# Designing a minibinder against a luciferase-like domain

The target is a luciferase-like domain-containing protein from Actinomycetota. The site combines a strand, which offers backbone hydrogen bonds, with a largely hydrophobic surface of neighbouring helices and loops.

Target sequence: MKKKGVSRRERLIETINALRSIWNGDTNFEGNHFSYEDLESVIMPNTPLRIIVGANGRKMIELASNHADGVNIRVGPSIKELIHLATELAPSADFEISIHEDFDYSHPFGGDFEKWVQMGVTKRACMVNAPFDMEAISAIGARIVEATS

Starting binder: MNMKLKFEIDLKSNDLIATLSKKDKDIEYIAEIKYENGEFTLKASDNEELKEIAEEIKRRLAKQ

Predicted starting complex, target first:
């Protein structure tokens, strides 16, 4: 008897494989959970698209390392442990280890970039809710320009 | 207003992508602002409100 979590992960893996099949130009796919035949009029990417899996635990990080191009981890109490695990399981240097967190106007992007880089993070994402604070947006711009000068 | 803004920073290159999205019924309009080679550039769906807000965001990101 299959546990609930195993079925979800199996469906996710099949979805990843189906997406790659479509982007490769295949018109047919048959999986254990879904299939398609005679798929036509698909917009084909000129370059491979990257699949990033959201993960908040070991099982999903393992799934991402085996089947995806990266993992995105929400910043929380276990963030150091989960990043460490993702760096251990990364299949290549190109594997994306990204984090996401709520935007903090007093510390845009959560403060010092070097802290995250030292932990193995390659990308940070922040959401900004409307209405947009244009002074905060200017501060983000200033930080990015400063970091590249 | 049904708009969301996401910032993504590559921590090695410091490249920035800002994505503004607007949902209007079943259609999602997207604008993308990139910082690369010392310059902010904008690509946007054909929606006047989205373009106006994205241009303001781009201007504010570039204002030093």
């Amino acid at each position: 008897m299959k546990k609930k979590g195993v079925s979800r992960r199996e469906r996710l893996i099949e979805t990843i494989n189906a997406l790659r099949s479509i982007w490769n130009g295949d018109t047919n796919f048959e999986g254990n959970h879904f299939s398609y035949e005679d798929l036509e009029s698909v917009i084909m990417p000129n370059t491979p698209l990257r699949i990033i899996v959201g993960a908040n635990g070991r099982k999903m990080i393992e799934l991402a390392s085996n089947h995806a191009d990266g993992v995105n981890i929400r910043v929380g109490p276990s963030i150091k442990e989960l990043i460490h695990l993702a760096t251990e399981l990364a299949p290549s240097a190109d594997f994306e280890i990204s984090i996401h967190e709520d935007f903090d106007y007093s510390h845009p992007f959560g403060g010092d970039f070097e802290k995250w880089v030292q932990m193995g993070v390659t990308k940070r994402a922040c959401m900004v809710n409307a209405p947009f604070d244009m002074e905060a947006i200017s501060a983000i711009g200033a930080r990015i320009v400063e970091a590249t000068s | 207003m049904n708009m969301k803004l996401k910032f993504e920073i590559d921590l090695k290159s410091n490249d920035l992508i800002a994505t503004l999205s607007k949902k209007d019924k079943d259609i999602e309009y997207i604008a993308e602002i990139k910082y690369e080679n010392g310059e902010f550039t904008l690509k946007a769906s054909d929606n006047e409100e989205l373009k106006e807000i994205a241009e303001e965001i781009k201007r504010r990101l570039a204002k030093q």

The binder has 64 residues, so any residue numbered above 100 belongs to the target. Its first strand pairs with the target strand from Arg124 to Val128, while its helix rests against Phe132, Met134 and Ile137. None of these binders has been made or tested; all structures and outcomes are computed.

The starting design serves as the first lead, and each candidate is built from the current lead and compared with it.

## Phe7Asp + Ile9Tyr + Leu11Tyr

Computed binding goes down sharply, and no reliable complex emerges. In the lead, first-strand Phe7 and Ile9 and loop residue Leu11 cover hydrophobic target residues, including Phe109, Phe113 and Val117. Burying aspartate is costly and the tyrosines may crowd the site, but their effects cannot be separated.

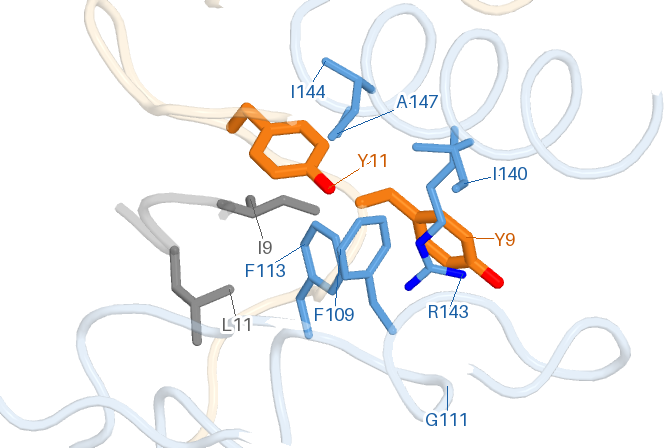
Leu11Tyr and Ile9Tyr, laid onto the lead's pose near Phe109, Phe113 and Ile144, with old side chains gray, new ones orange and target residues blue. Throughout, dashed lines are the polar contacts of just the one model drawn; some don't hold up in repeat predictions, and the text doesn't count them.

## Met3Phe + Lys4Arg + Lys63Arg

This candidate ranks about level with the lead, which stays. On the first strand, Phe3 meets target Phe132 as methionine did, while Arg4 only grazes Met127. Arg63, near the binder's end, and Arg60 gain salt bridges to Glu135, perhaps offset by Leu5 losing its contact with Ile137.

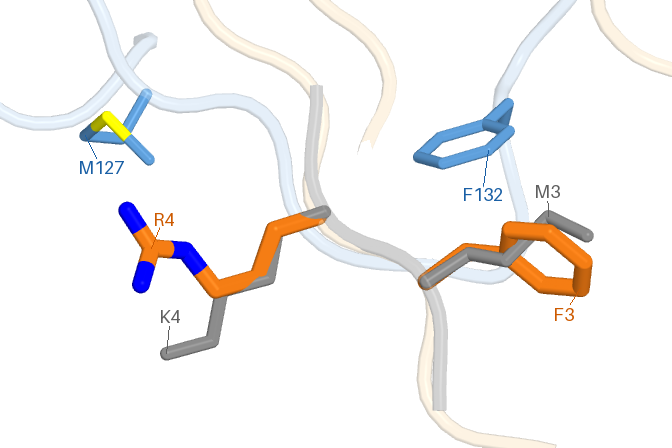
Met3Phe and Lys4Arg beside target Met127 and Phe132.

## Phe7Leu + Ile9Val + Arg60His

Predicted affinity increases, and all three substitutions carry forward. Leu7 and Val9 keep the backbone hydrogen bonds to target Cys126 and Arg124, and Leu7 now packs against Cys126. In the helix, His60 preserves arginine's contacts with Met134 and Ser138. Smaller side chains may let the strand settle better, though no single substitution can be credited.

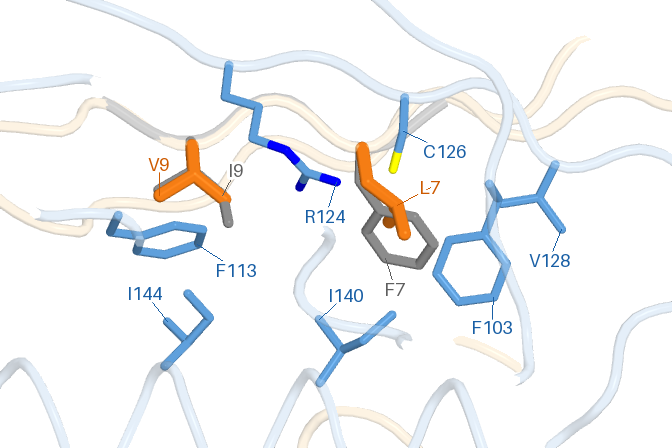
Phe7Leu and Ile9Val among target Phe113, Cys126, Val128 and Ile144.

## Val9Ile + Asn14Leu + His60Tyr

Computed binding is essentially unchanged, so the lead stands. Ile9 trades target Ile144 for Phe109. On the second strand, Leu14 extends beyond asparagine's Ala147 contact to Phe113 and Thr148, while Tyr60 adds packing on Ser138. The extra contacts bring no net benefit.

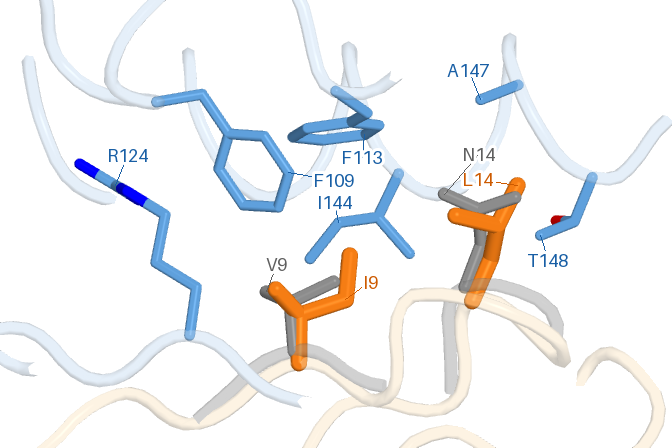
Val9Ile and Asn14Leu near target Phe109, Phe113, Ala147 and Thr148.

## Met3Gln + Leu16Phe + Leu20Lys

The candidate is far inferior by the score and has no dependable pose. In the lead, Met3 and second-strand Leu20 both lie against target Phe132, and Leu16 touches Ile144. Surrounding an aromatic ring with polar and charged groups plausibly hurts, as might the added bulk at position 16.

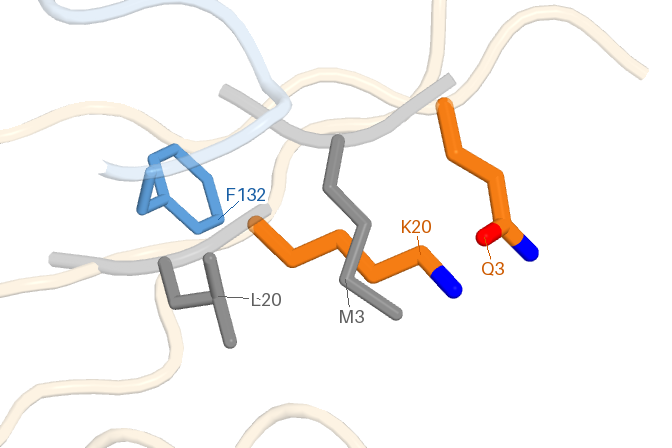
Met3Gln and Leu20Lys, laid onto the lead's pose beside target Phe132.

## Asn14Met + Ser45Asp + Gln64Leu

The ranking hardly moves, and nothing is adopted. Met14 adds target Phe113 and Thr148 to the Ala147 contact. Loop position 45 has no lasting target contact either way, while terminal Leu64 loses glutamine's packing on Ala142 and Val145.

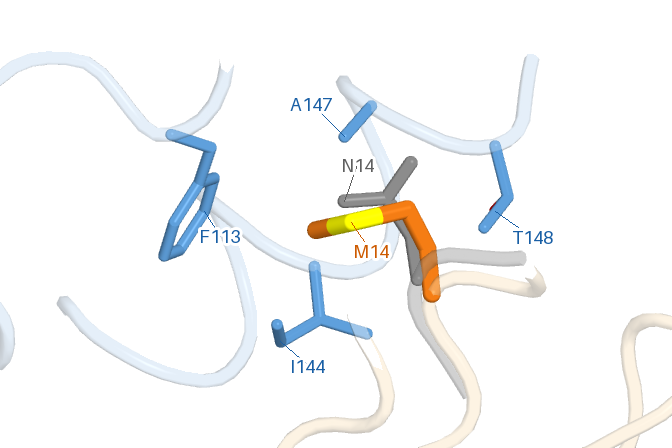
Asn14Met with target Phe113, Ala147 and Thr148.

## Asn14Met

With this substitution alone, the binder is predicted to bind more tightly and becomes the current lead. Where asparagine touched target Ala147, methionine reaches Phe113 and Thr148. A long, flexible, nonpolar side chain seems to suit this gap between helices. The previous candidate's other substitutions apparently masked the gain.

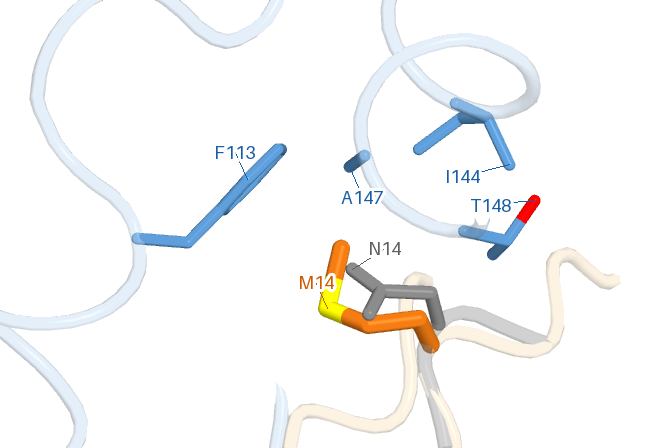
Asn14Met among target Phe113, Ile144 and Thr148.

## Val9Tyr + Leu11Ala + Lys12Gln

Predicted affinity decreases. Ala11 keeps its backbone hydrogen bond to target Thr122 but gives up leucine's packing on Val121, Thr122 and Arg124. Tyr9 reaches Phe113 as Met14 loses it, and loop position 12 remains peripheral. An underfilled pocket around position 11 is a plausible cause.

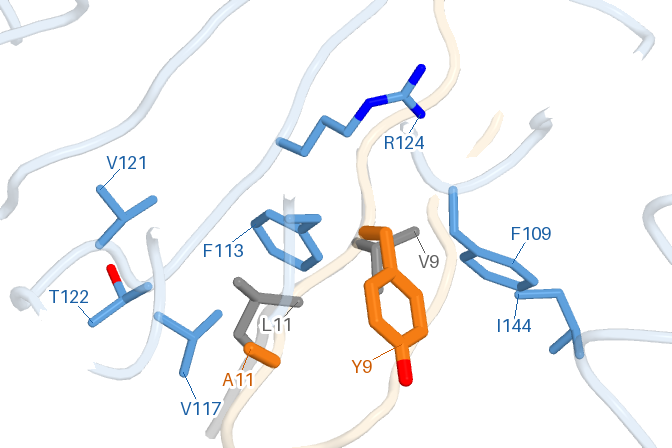
Leu11Ala and Val9Tyr near target Phe113, Val117, Val121 and Arg124.

## Leu11Asn + Leu16Lys + Lys63Tyr

This combination ranks far lower. Asn11 gains a hydrogen bond to the backbone of target Val121 but loses packing on Val121 and Arg124. Lys16 brings a charge beside Ile144, and Tyr63 makes no lasting contact. Polar groups at two formerly hydrophobic contacts probably cost more than the hydrogen bond returns.

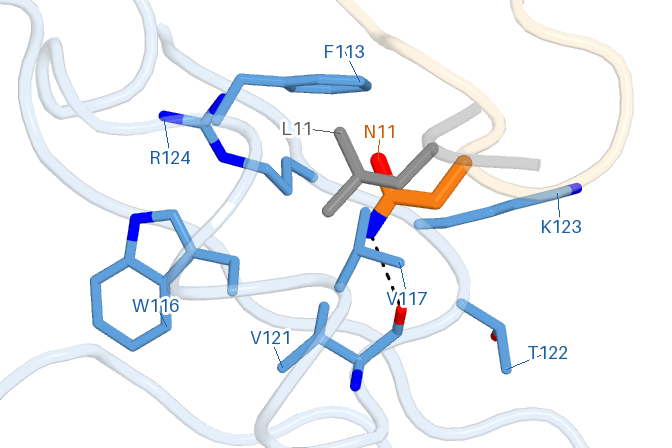
Leu11Asn amid target Phe113, Val117, Val121 and Thr122.

## Glu56Ile

Computed binding holds steady, and the lead keeps glutamate. Both side chains pack from the binder's helix onto target Met134, so making this contact more hydrophobic appears to offer little.

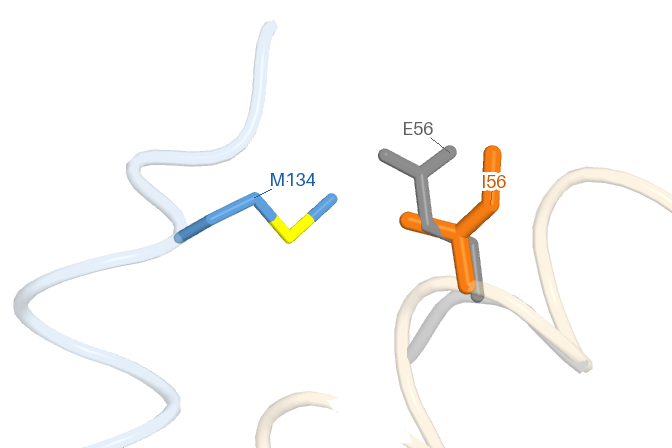
Glu56Ile beside target Met134.

## Met3Ala + Glu56Lys + Leu61Phe

The candidate is predicted to bind more weakly. Ala3 still touches target Phe132 and hydrogen-bonds to the Ala130 backbone, Lys56 still meets Met134, and helical Phe61 retains Ile137 and Ile140. Binder Ile57 loses Ile137, but otherwise the contacts explain little.

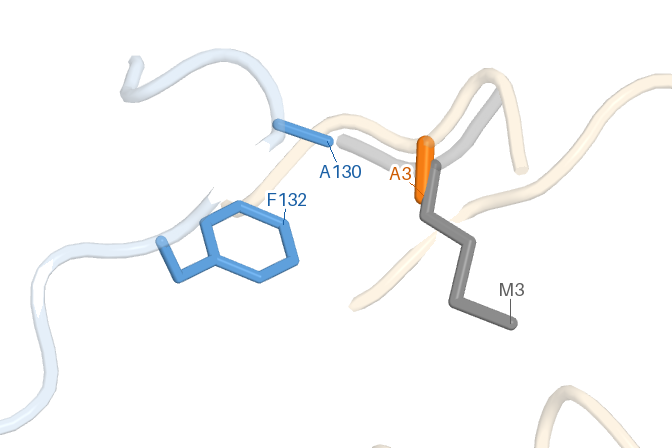
Met3Ala near target Ala130 and Phe132.

## Leu11Met + Leu61Phe + Gln64Glu

Computed binding goes down. Met11 keeps leucine's partners and adds target Lys123, Phe61 keeps Ile137 and Ile140, and Glu64 leaves Ala142. The contacts give no clear cause. Phe61 appears in both this candidate and the previous one, which casts suspicion on its bulk without isolating it.

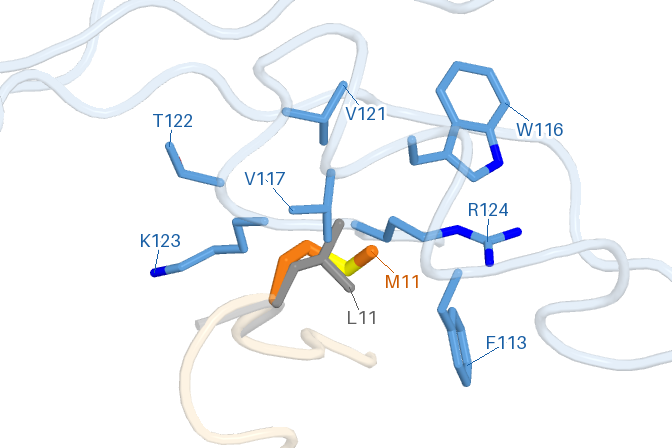
Leu11Met among target Val117, Val121, Lys123 and Arg124.

## Glu8Tyr + Val9Gln + Ile57Val

This candidate is superior by the score and becomes the current lead. Gln9 retains valine's strand pairing and its packing on target Phe109 and Ile144, while adding hydrogen bonds to Arg124 and the Gly110 backbone. Next door, Tyr8 rests on Ala125, where glutamate met Lys123. In the helix, Val57 largely withdraws from Phe132, Met134 and Ile137. Glutamine's well-partnered amide is an attractive explanation, but the substitutions share the result.

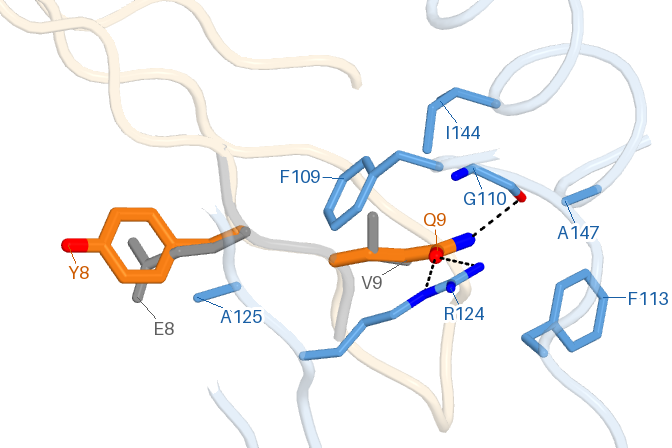
Val9Gln and Glu8Tyr with target Phe109, Gly110, Arg124 and Ala125.

## Lys6Arg + Leu7Ile + Leu11Ser

Predicted affinity decreases steeply. First-strand Arg6 keeps lysine's contact with target Met127, but Ile7 loses Phe109, Val128 and Ile140 while gaining Phe103. Ser11 adds a hydrogen bond to the Thr122 backbone yet abandons Val121, Lys123 and Arg124. Gln9 also loses its Gly110 hydrogen bond, suggesting that packing loosens along the strand.

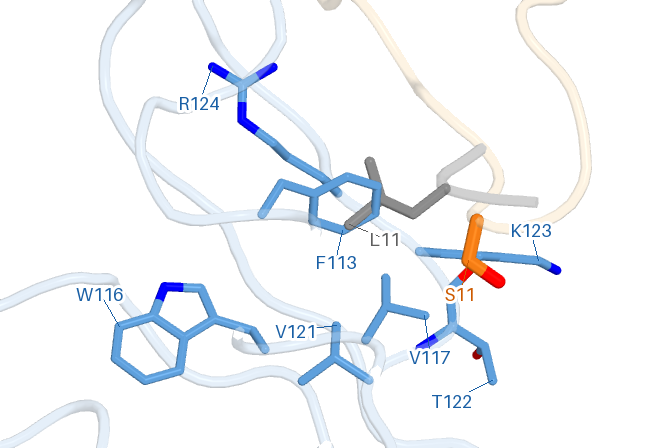
Leu11Ser near target Val117, Val121 and Thr122.

## Leu5Arg + Gln9Lys + Leu61Tyr

The candidate ranks far lower, with no trustworthy binding pose. In the lead, first-strand Leu5 packs on target Val128 and Phe132, and Leu61 on Ile137 and Ile140. Arginine and lysine would bring charges into largely nonpolar surroundings, and lysine cannot accept a hydrogen bond as glutamine can. Tyr61 may add crowding.

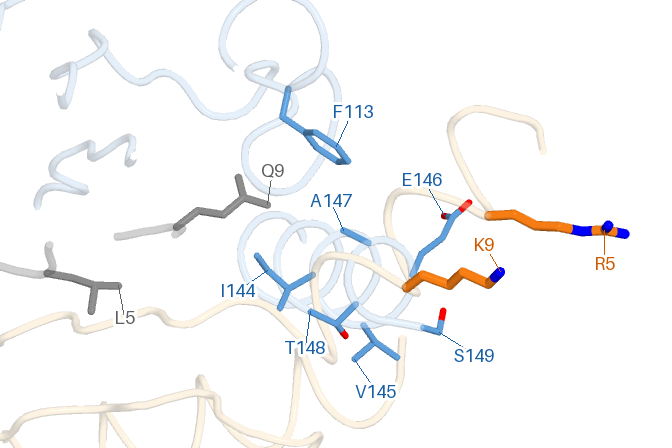
Gln9Lys and Leu5Arg, laid onto the lead's pose, with target Phe113, Ile144 and Ala147 shown.

## Gln64Asn

Predicted affinity stays about the same, and the lead is retained. Terminal glutamine only brushes target Gly141, Ala142 and Val145, and the shorter asparagine likewise skims Ser138 and Ala142, so little seems to be at stake.

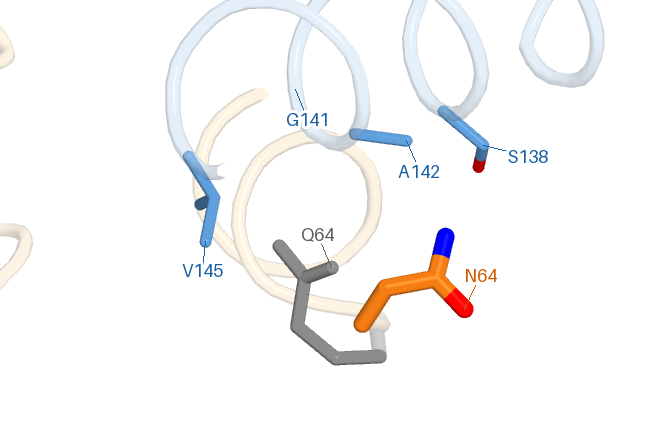
Gln64Asn near target Ser138, Ala142 and Val145.

## The final design and what the target favors

The best design carries Phe7Leu + Glu8Tyr + Ile9Gln + Asn14Met + Ile57Val + Arg60His relative to the start. It ranks far higher than the starting binder, and its interface is predicted with confidence.

Final binder: MNMKLKLYQDLKSMDLIATLSKKDKDIEYIAEIKYENGEFTLKASDNEELKEIAEEVKRHLAKQ

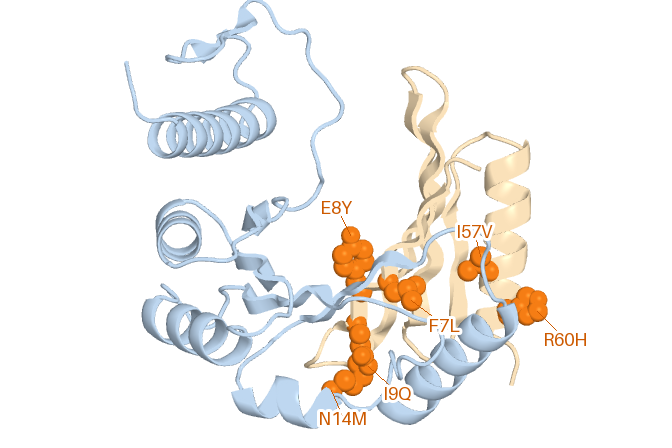
The final complex, with the target pale blue, the binder pale orange and side chains that differ from the start as orange spheres.

The predictions favor a binder strand paired with the target backbone through positions 5, 7, 9 and 11. Leucine suits position 5, against target Val128 and Phe132, and position 7, against Phe109, Cys126 and Ile140. Position 9 accommodates aliphatic residues or glutamine, whose amide finds partners in Gly110 and Arg124. Leucine also appears best at position 11, beside Val117 and Val121: every candidate replacing it ranks lower, though each carries other substitutions too.

Beyond that strand, the models favor methionine at position 14 reaching target Phe113, the only gain shown by a lone substitution. They also favor keeping Met3 and Leu20 on Phe132, Leu16 on Ile144, and Leu61 on Ile137 and Ile140, with His60 hydrogen-bonding to Ser138. Positions 56 and 64 tolerate the single changes tried.

On this mostly combined evidence, the predictions argue against charges at positions 5, 7, 9, 16 and 20, aromatic rings at 9 and 61, and trading the packing of Leu11 for a small or polar side chain, even one that adds a hydrogen bond.